Changing a nanobody against a DUF4189 domain-containing protein

The target is a DUF4189 domain-containing protein from Thiotrichales: MQTITRITLLLASTISLTTTFISTAYAGDLYGAIAYSQAERVYGYSYNYNSRGEAETVALQNCLSRLSNDGSECSVELWFKNSYGALAQGDDGFGTGYGQYKQEAQLQALEKCQQYTTNCDIIETIGTD

The starting binder is a nanobody, numbered sequentially along its chain: EVQLVESGGGLVQAGGSLRLFCAASGFTVSSYTIAWLRQAPGKRREWVALIFDSGSTSYADSVKDRFTISRDNAKNTVSLQMNSLKPEDTAIYFCARYQDVRIALWGQGTQVTVSS

This is the structural model for those sequences.
Amino acid sequence: MQTITRITLLLASTISLTTTFISTAYAGDLYGAIAYSQAERVYGYSYNYNSRGEAETVALQNCLSRLSNDGSECSVELWFKNSYGALAQGDDGFGTGYGQYKQEAQLQALEKCQQYTTNCDIIETIGTD
Amino acid sequence: EVQLVESGGGLVQAGGSLRLFCAASGFTVSSYTIAWLRQAPGKRREWVALIFDSGSTSYADSVKDRFTISRDNAKNTVSLQMNSLKPEDTAIYFCARYQDVRIALWGQGTQVTVSS
Repeated sequence: MQTITRITLLLASTISLTTTFISTAYAGDLYGAIAYSQAERVYGYSYNYNSRGEAETVALQNCLSRLSNDGSECSVELWFKNSYGALAQGDDGFGTGYGQYKQEAQLQALEKCQQYTTNCDIIETIGTD
Repeated sequence: EVQLVESGGGLVQAGGSLRLFCAASGFTVSSYTIAWLRQAPGKRREWVALIFDSGSTSYADSVKDRFTISRDNAKNTVSLQMNSLKPEDTAIYFCARYQDVRIALWGQGTQVTVSS
């Protein structure tokens, strides 16, 4: 979500030295990602990266570093921008979700997890700053 | 033609420092994500440090604040400065190039042994 601070209309003559209005500036987009291995039930995540590709690369490498078996795989399951991501895990599956707020991301992750399995719990929640 | 060659490995005492180098040929290092990974005996390879084409860097938690990855575009090399070395840093260290989010090219590796 972008929050645009309104250009404040100031009618005071004391701002006459330059013809500048201060436009809203915001930081560049910040990315995160979650990678998961269903076979080994491990995960990796990333946040506050400057591009989707960087975020996905770090999340994947963190997941791969937690594998015990050379034949097992991790996959990037979620990327998110300027928001929260969450991972839910159940008995035989998982779910991911994202949203502007932690609770939104978590509910989405639980709903997706519950479509495939039981006993779903949030095991990770991450946000960009 | 396209190649990564690591150098600078060796034996070092715990607490010491070592600098590894990765020389690239056949491509420009600044156009790719380059990583250092390591593999200890009997263990899986794990990533250590990444430098993205943008110049941004990322580190595994186990080496954060002790290791520094850097790039010399004029020499077409990537290096890894390793400080405050511990016996658990003993491994073969590999330089690697990514294609997208996955590694597509590996160096041969250089041995680092940290003695107590």

Every structure and every effect on binding described here comes from computation, not from experiment.

Round 1. The binder's Phe52, in CDR2, rests against Glu54, Thr57 and Val58 on a helical stretch of the target. Could you tell me whether p.Phe52His improves affinity?

Result: No, predicted affinity drops sharply, and the starting design remains the reference, meaning the best design so far. The variant cannot be placed reliably on the target. Histidine is smaller and more polar than phenylalanine, so it probably covers the methyl groups of Thr57 and Val58 less well.

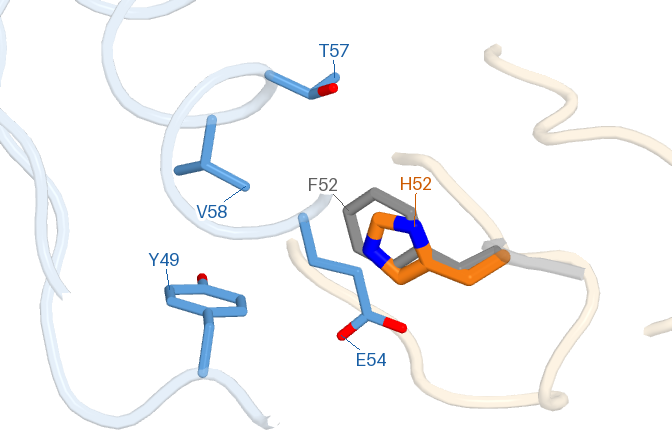
The change p.Phe52His, laid onto the earlier design's pose, with the old side chain in gray, the new one in orange, and target Tyr49, Glu54, Thr57 and Val58 in blue. In every panel, a dashed line is a polar contact in that particular model; some don't hold up in repeat predictions, and the text doesn't count them.

Round 2. The binder's Leu50, in CDR2, only grazes target Thr57 and Val58. If we swap in p.Leu50Ile, does the binder hold on any differently?

Result: Yes, it is predicted to hold on better, and the variant becomes the reference. Ile50 touches the same residues just as lightly, so the contacts do not explain the gain. Its branch lies nearer the backbone, which may help to position neighboring binder side chains.

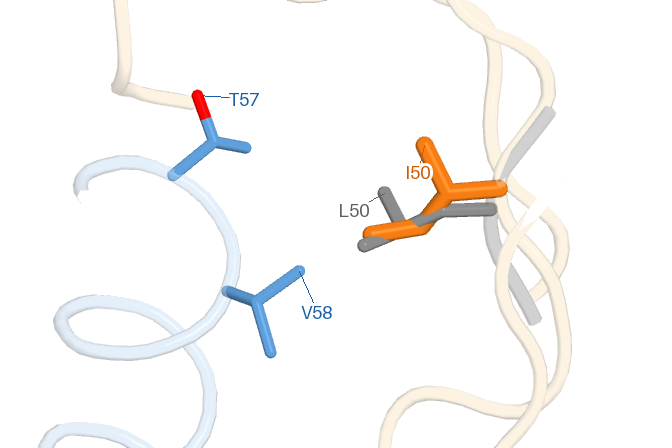
The change p.Leu50Ile beside target Thr57 and Val58.

Round 3. The binder's Arg102, in CDR3, lies against target Leu60, forms a salt bridge with Glu73 and hydrogen-bonds to the backbone of Cys74. Should I prioritize p.Arg102Lys when choosing which binders to make?

Result: No, predicted binding falls, and Arg102 stays. Lysine keeps only a faint contact with Leu60 and loses both polar interactions. Positive charge alone seems insufficient: reaching this target loop probably takes arginine's length and its spread of hydrogen-bond donors.

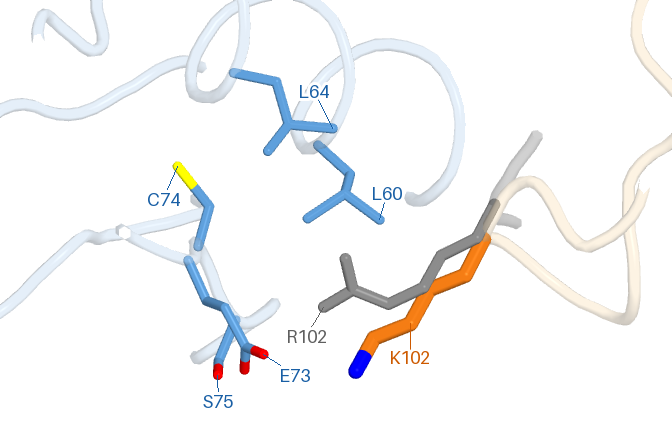
The change p.Arg102Lys with target Leu60, Leu64, Glu73, Cys74 and Ser75.

Round 4. The binder's Ser58, in CDR2, sits against Tyr49 on a target strand and hydrogen-bonds to it. After p.Ser58Asp, does the binder bind more or less avidly?

Result: Less avidly, by the prediction, so Ser58 is kept. Aspartate preserves both interactions, and binder Phe52 even gains contact with Tyr49, which leaves the loss unexplained by contacts. One possibility is the cost of partly burying a negative charge against an already acidic surface.

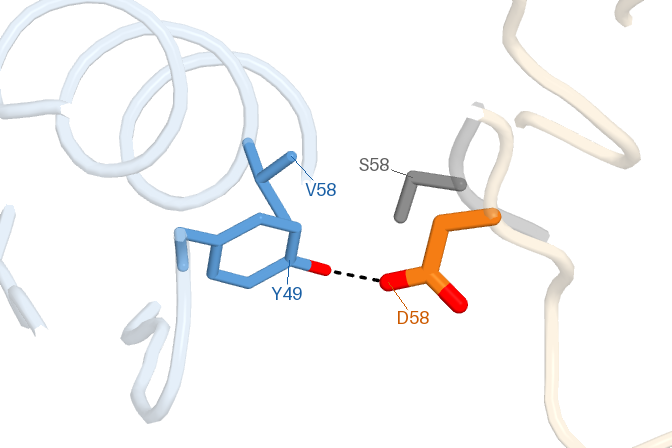
The change p.Ser58Asp near target Tyr49 and Val58.

Round 5. The binder's Tyr98, in CDR3, presses against target Thr57 and Gln61 and hydrogen-bonds to Gln61. Could p.Tyr98Phe give a tighter hold?

Result: Yes, the modelled hold is tighter, and Phe98 joins Ile50 in the reference. The ring still meets both residues. Its hydrogen bond is gone, but the backbone of binder Val101 now bonds to Gln61. Removing the hydroxyl may free that glutamine for a better-placed partner.

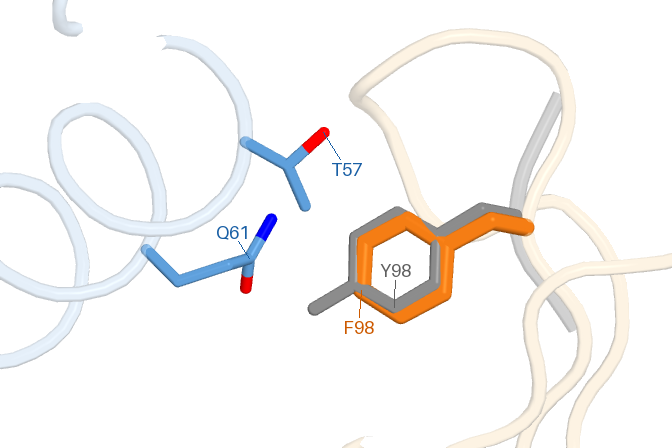
The change p.Tyr98Phe beside target Thr57 and Gln61.

Round 6. The binder's Ser56, in CDR2, makes only light contact with target Asn50 and Glu54. Following p.Ser56Leu, how does the binder compare with the reference?

Result: It is predicted to bind far worse, and the change is dropped. No trustworthy arrangement of the complex emerges. Leucine offers these polar neighbors no hydrogen bonds and may crowd them or screen them from water.

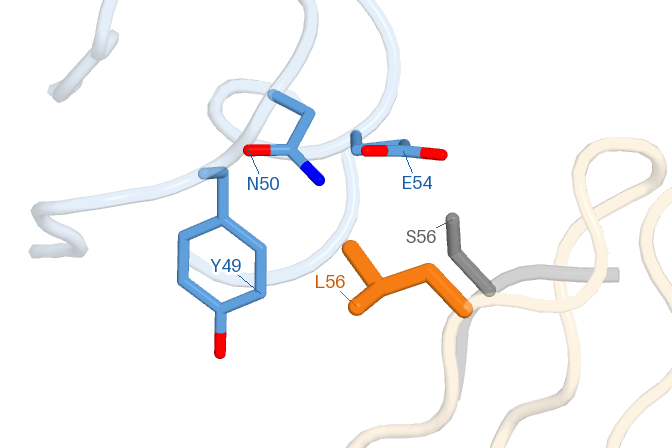
The change p.Ser56Leu with target Tyr49, Asn50 and Glu54.

Round 7. The binder's Ser56 still skims target Asn50 and Glu54, while its Asp100, in CDR3, just reaches target Thr57. Could you tell me whether p.Ser56Asn together with p.Asp100Gly improves affinity?

Result: Yes, predicted affinity improves, and both changes enter the reference. Asn56 settles against Glu54 and hydrogen-bonds to it, supplying a donor that leucine lacks and reaching farther than serine. Gly100 remains marginal to the interface, though removing a negative charge near an acidic helix, or letting the loop bend differently, could help. Neither change is tested alone, so the credit cannot be divided.

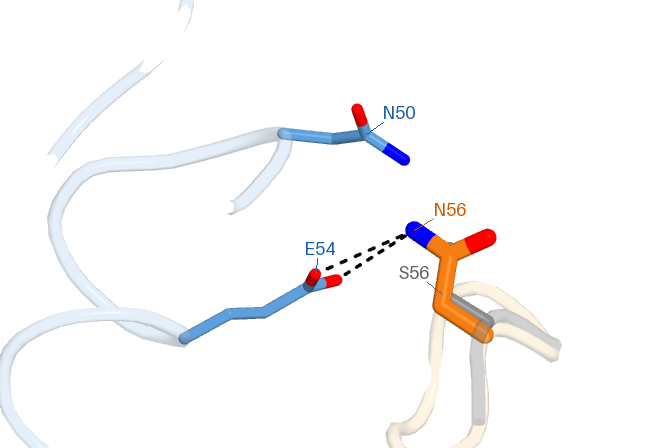
The change p.Ser56Asn beside target Asn50 and Glu54.

Round 8. The binder's Val101, in CDR3, nestles among target Glu56, Thr57 and Leu60, with its backbone bonded to Gln61. If we swap in p.Val101Thr, does the binder hold on any differently?

Result: Yes, its computed hold weakens, and Val101 stays. Threonine keeps the backbone bond and the contacts with Glu56 and Thr57, but no longer fits against Leu60. The two side chains have nearly the same shape, so the likely cause is a hydroxyl replacing a methyl group beside that nonpolar leucine.

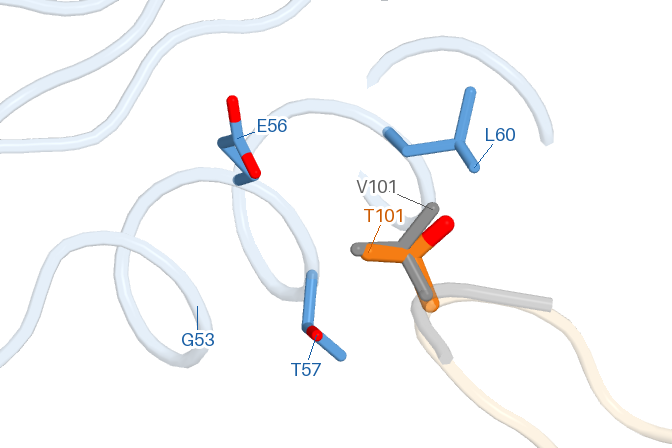
The change p.Val101Thr with target Gly53, Glu56, Thr57 and Leu60.

Round 9. In the reference, binder Phe52 covers target Glu54 and Thr57, and binder Phe98 covers Thr57 and Gln61. Should I prioritize a binder carrying both p.Phe52Leu and p.Phe98Gln?

Result: No, predicted binding falls steeply, and neither change is kept. The modelled complex is too uncertain to show new contacts. Removing both aromatic rings around Thr57 plausibly strips away much of the buried surface, although either change might account for most of the damage.

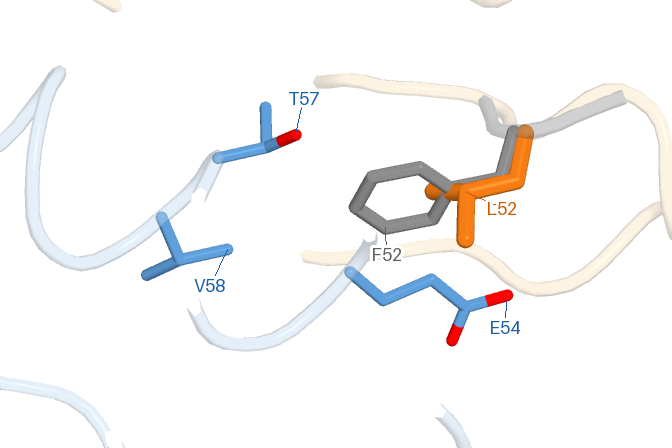
The change p.Phe52Leu, laid onto the earlier design's pose, with target Glu54, Thr57 and Val58.

Round 10. The binder's Ser58 touches and hydrogen-bonds to target Tyr49, and its Phe98 lies on target Thr57 and Gln61. After p.Ser58Asp and p.Phe98Tyr, does it bind more or less avidly?

Result: Much less avidly, according to the prediction, and the reference stands. Asp58 keeps the interactions with Tyr49. Tyr98 hydrogen-bonds to Gln61 but now rests only on Thr57, and the bond from the Val101 backbone to Gln61 disappears. Binder Trp47 also loses its close fit with target Asn62, as does binder Asn56 with target Glu54. Both incoming residues fare worse in the earlier single comparisons, so their costs probably combine, and tyrosine again seems to compete with the binder's own backbone for Gln61.

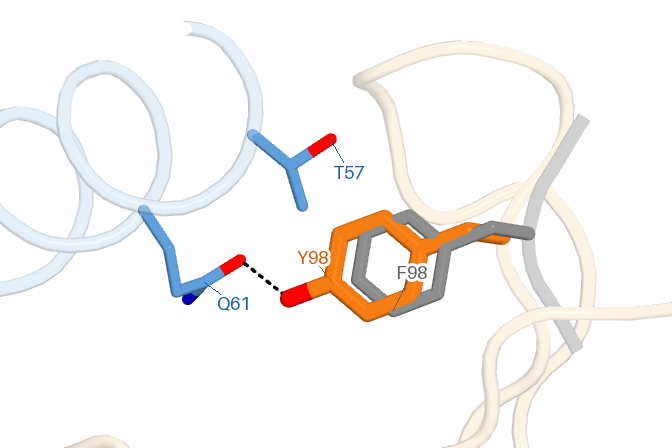
The change p.Phe98Tyr beside target Thr57 and Gln61.

Round 11. The binder's Gly100 brushes target Thr57, while its Val101 contacts target Glu56, Thr57 and Leu60 and bonds through its backbone to Gln61. Could p.Gly100Asp with p.Val101Gly give a tighter hold?

Result: No, the expected hold is far looser, and both changes are discarded. The variant finds no dependable position on the target. Earlier designs sit on the target with Asp100 present, which casts suspicion on the loss of valine's side chain, but this pair does not isolate it.

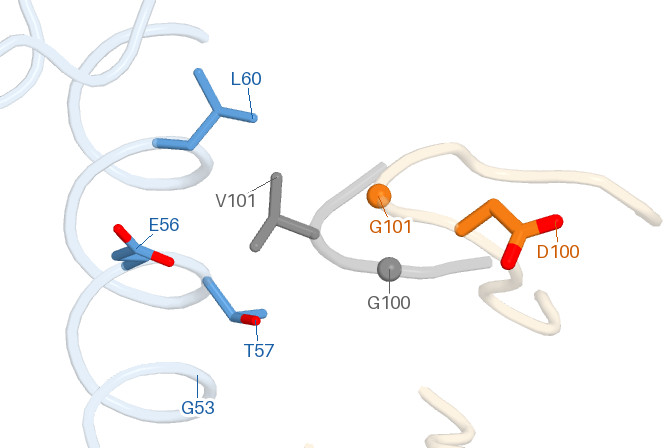
The changes p.Val101Gly and p.Gly100Asp, laid onto the earlier design's pose, with target Gly53, Glu56, Thr57 and Leu60.

Round 12. The binder's Ser54, in CDR2, hydrogen-bonds to the target's Glu54. Following p.Ser54Leu, how does binding compare with the reference?

Result: It is predicted to be far worse, so Ser54 remains. Leucine makes no consistent contact with the target. A small hydroxyl appears well suited to the glutamate's carboxylate, whereas a bulkier hydrocarbon has no way to replace the bond.

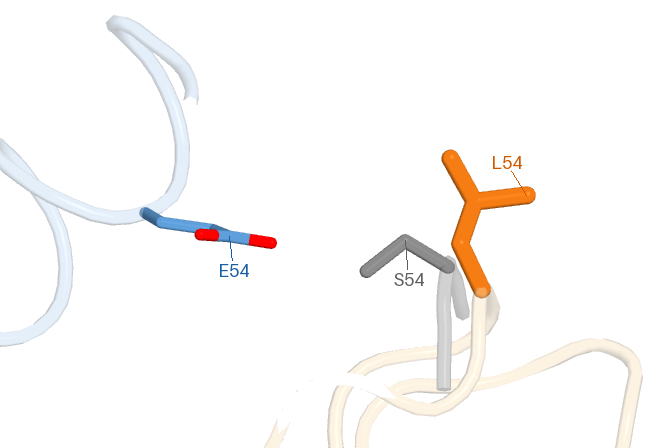
The change p.Ser54Leu near target Glu54.

Round 13. The binder's Ile50 lightly touches target Thr57 and Val58, and its Val101 meets target Glu56, Thr57 and Leu60, with a backbone bond to Gln61. Could you tell me whether p.Ile50Leu plus p.Val101Tyr improves affinity?

Result: No, computed affinity drops a long way, and the reference is unchanged. Leu50 now sits firmly against Thr57, and Tyr101 keeps all of valine's contacts while adding target Val76, so the contacts alone do not account for the drop. Undoing the gain of round 2 probably contributes, and a large ring at position 101 may strain the loop. Touching more of the target need not mean fitting it better.

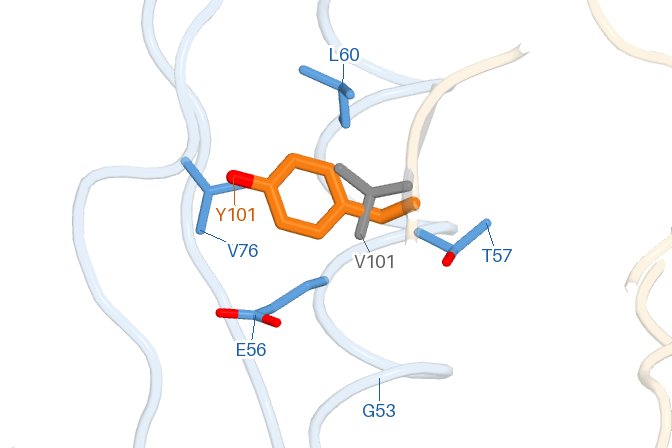
The change p.Val101Tyr with target Gly53, Glu56, Thr57, Leu60 and Val76.

Round 14. The binder's Val101 retains its place against target Glu56, Thr57 and Leu60 and its backbone bond to Gln61. If we swap in p.Val101Asn, does the binder hold on any differently?

Result: Yes, it is predicted to lose much of its hold, and valine is retained. Asparagine keeps Thr57, Leu60 and the backbone bond but slips off Glu56. A new hydrogen bond from binder Arg44 to the backbone of target Ser68 does not compensate. As with threonine, the likely problem is a polar group in a spot that suits a compact hydrocarbon.

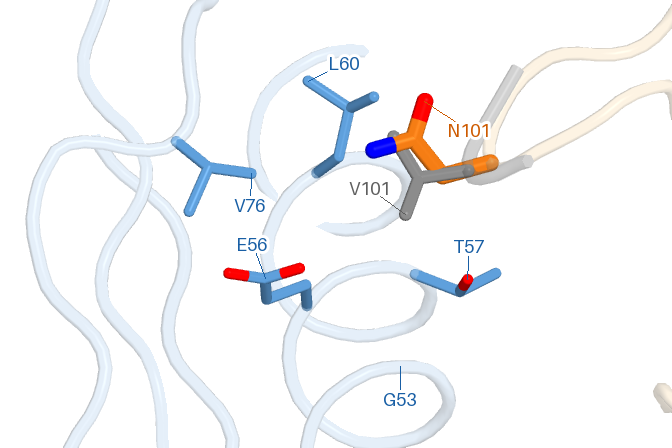
The change p.Val101Asn with target Gly53, Glu56, Thr57, Leu60 and Val76.

Round 15. The binder's Phe52 lies over target Glu54 and Thr57, while its Arg102 engages target Leu60, Glu73 and the Cys74 backbone. Should I prioritize p.Phe52Tyr combined with p.Arg102Lys?

Result: No, predicted binding falls heavily, and neither change goes forward. The placement is too doubtful for contacts to be read. Lysine is already unfavorable alone in round 3. An added hydroxyl at position 52 may cost more, but its separate effect is unknown.

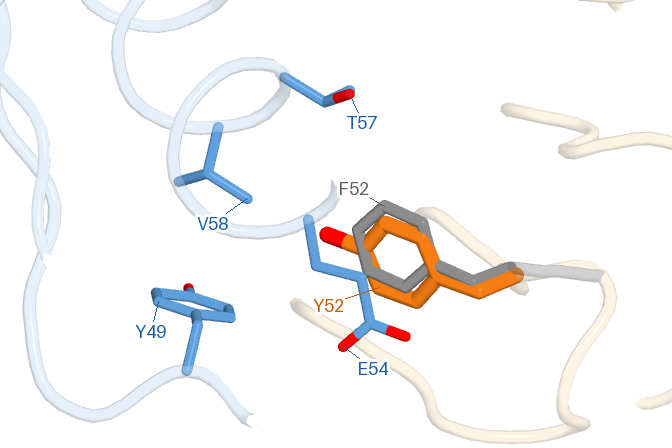
The change p.Phe52Tyr, laid onto the earlier design's pose, with target Tyr49, Glu54, Thr57 and Val58.

Round 16. The binder's Phe98 rests on target Thr57 and Gln61. After p.Phe98Trp, does the binder bind more or less avidly?

Result: Far less avidly, by the computation, and Phe98 stays. No credible bound arrangement is found. Tryptophan's double ring is probably too large for the space, consistent with phenylalanine also being preferred to tyrosine.

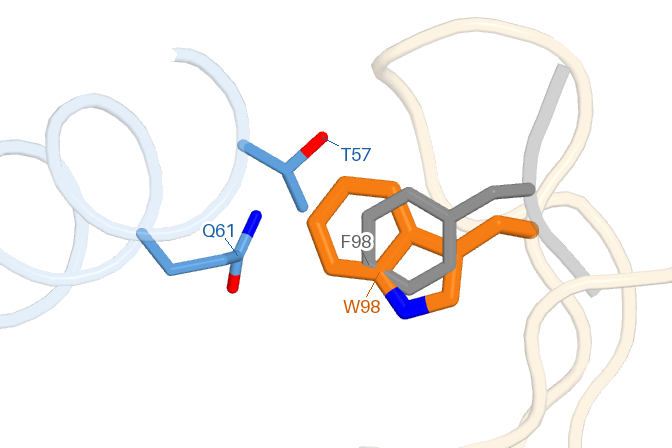
The change p.Phe98Trp beside target Thr57 and Gln61.

The best design overall is the reference from round 7, which carries p.Leu50Ile, p.Ser56Asn, p.Tyr98Phe and p.Asp100Gly. It is predicted to bind far better than the starting design, with moderate confidence in its modelled interface.

Its sequence is: EVQLVESGGGLVQAGGSLRLFCAASGFTVSSYTIAWLRQAPGKRREWVAIIFDSGNTSYADSVKDRFTISRDNAKNTVSLQMNSLKPEDTAIYFCARFQGVRIALWGQGTQVTVSS

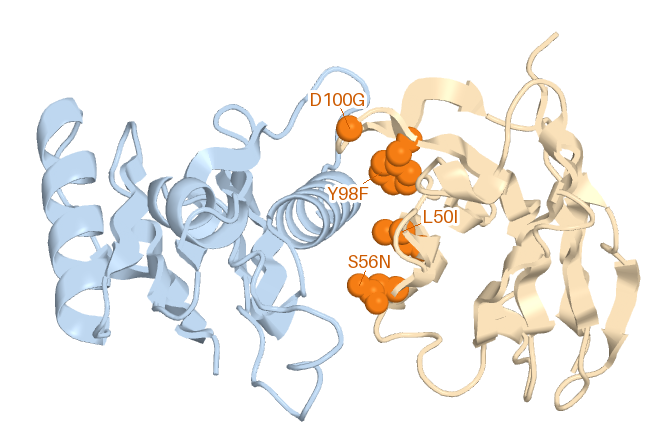
The whole final complex, with the target in pale blue, the binder in pale orange and the side chains that differ from the start as orange spheres.

The predictions favor a binder that covers the target's helical surface around Thr57, Leu60 and Gln61 with closely sized nonpolar side chains: phenylalanine at binder positions 52 and 98, valine at 101 and isoleucine nearby at 50. Around that patch they favor precise polar partners: Ser54 and Asn56 for target Glu54, Ser58 for target Tyr49, and Arg102 for target Glu73 and the Cys74 backbone. Asn56 and Gly100 are supported only as a pair. Two binder framework residues also take part, though neither is varied: Trp47 meets target Val58, Gln61 and Asn62, and Arg44 meets target Leu67 and forms a salt bridge with Asp70.

The predictions disfavor histidine at binder position 52, leucine at 54 or 56, aspartate at 58, rings larger than phenylalanine's at 98, polar side chains at 101 and lysine at 102. Against this target, they reward the fit and polarity of each side chain more than added bulk or extra contacts.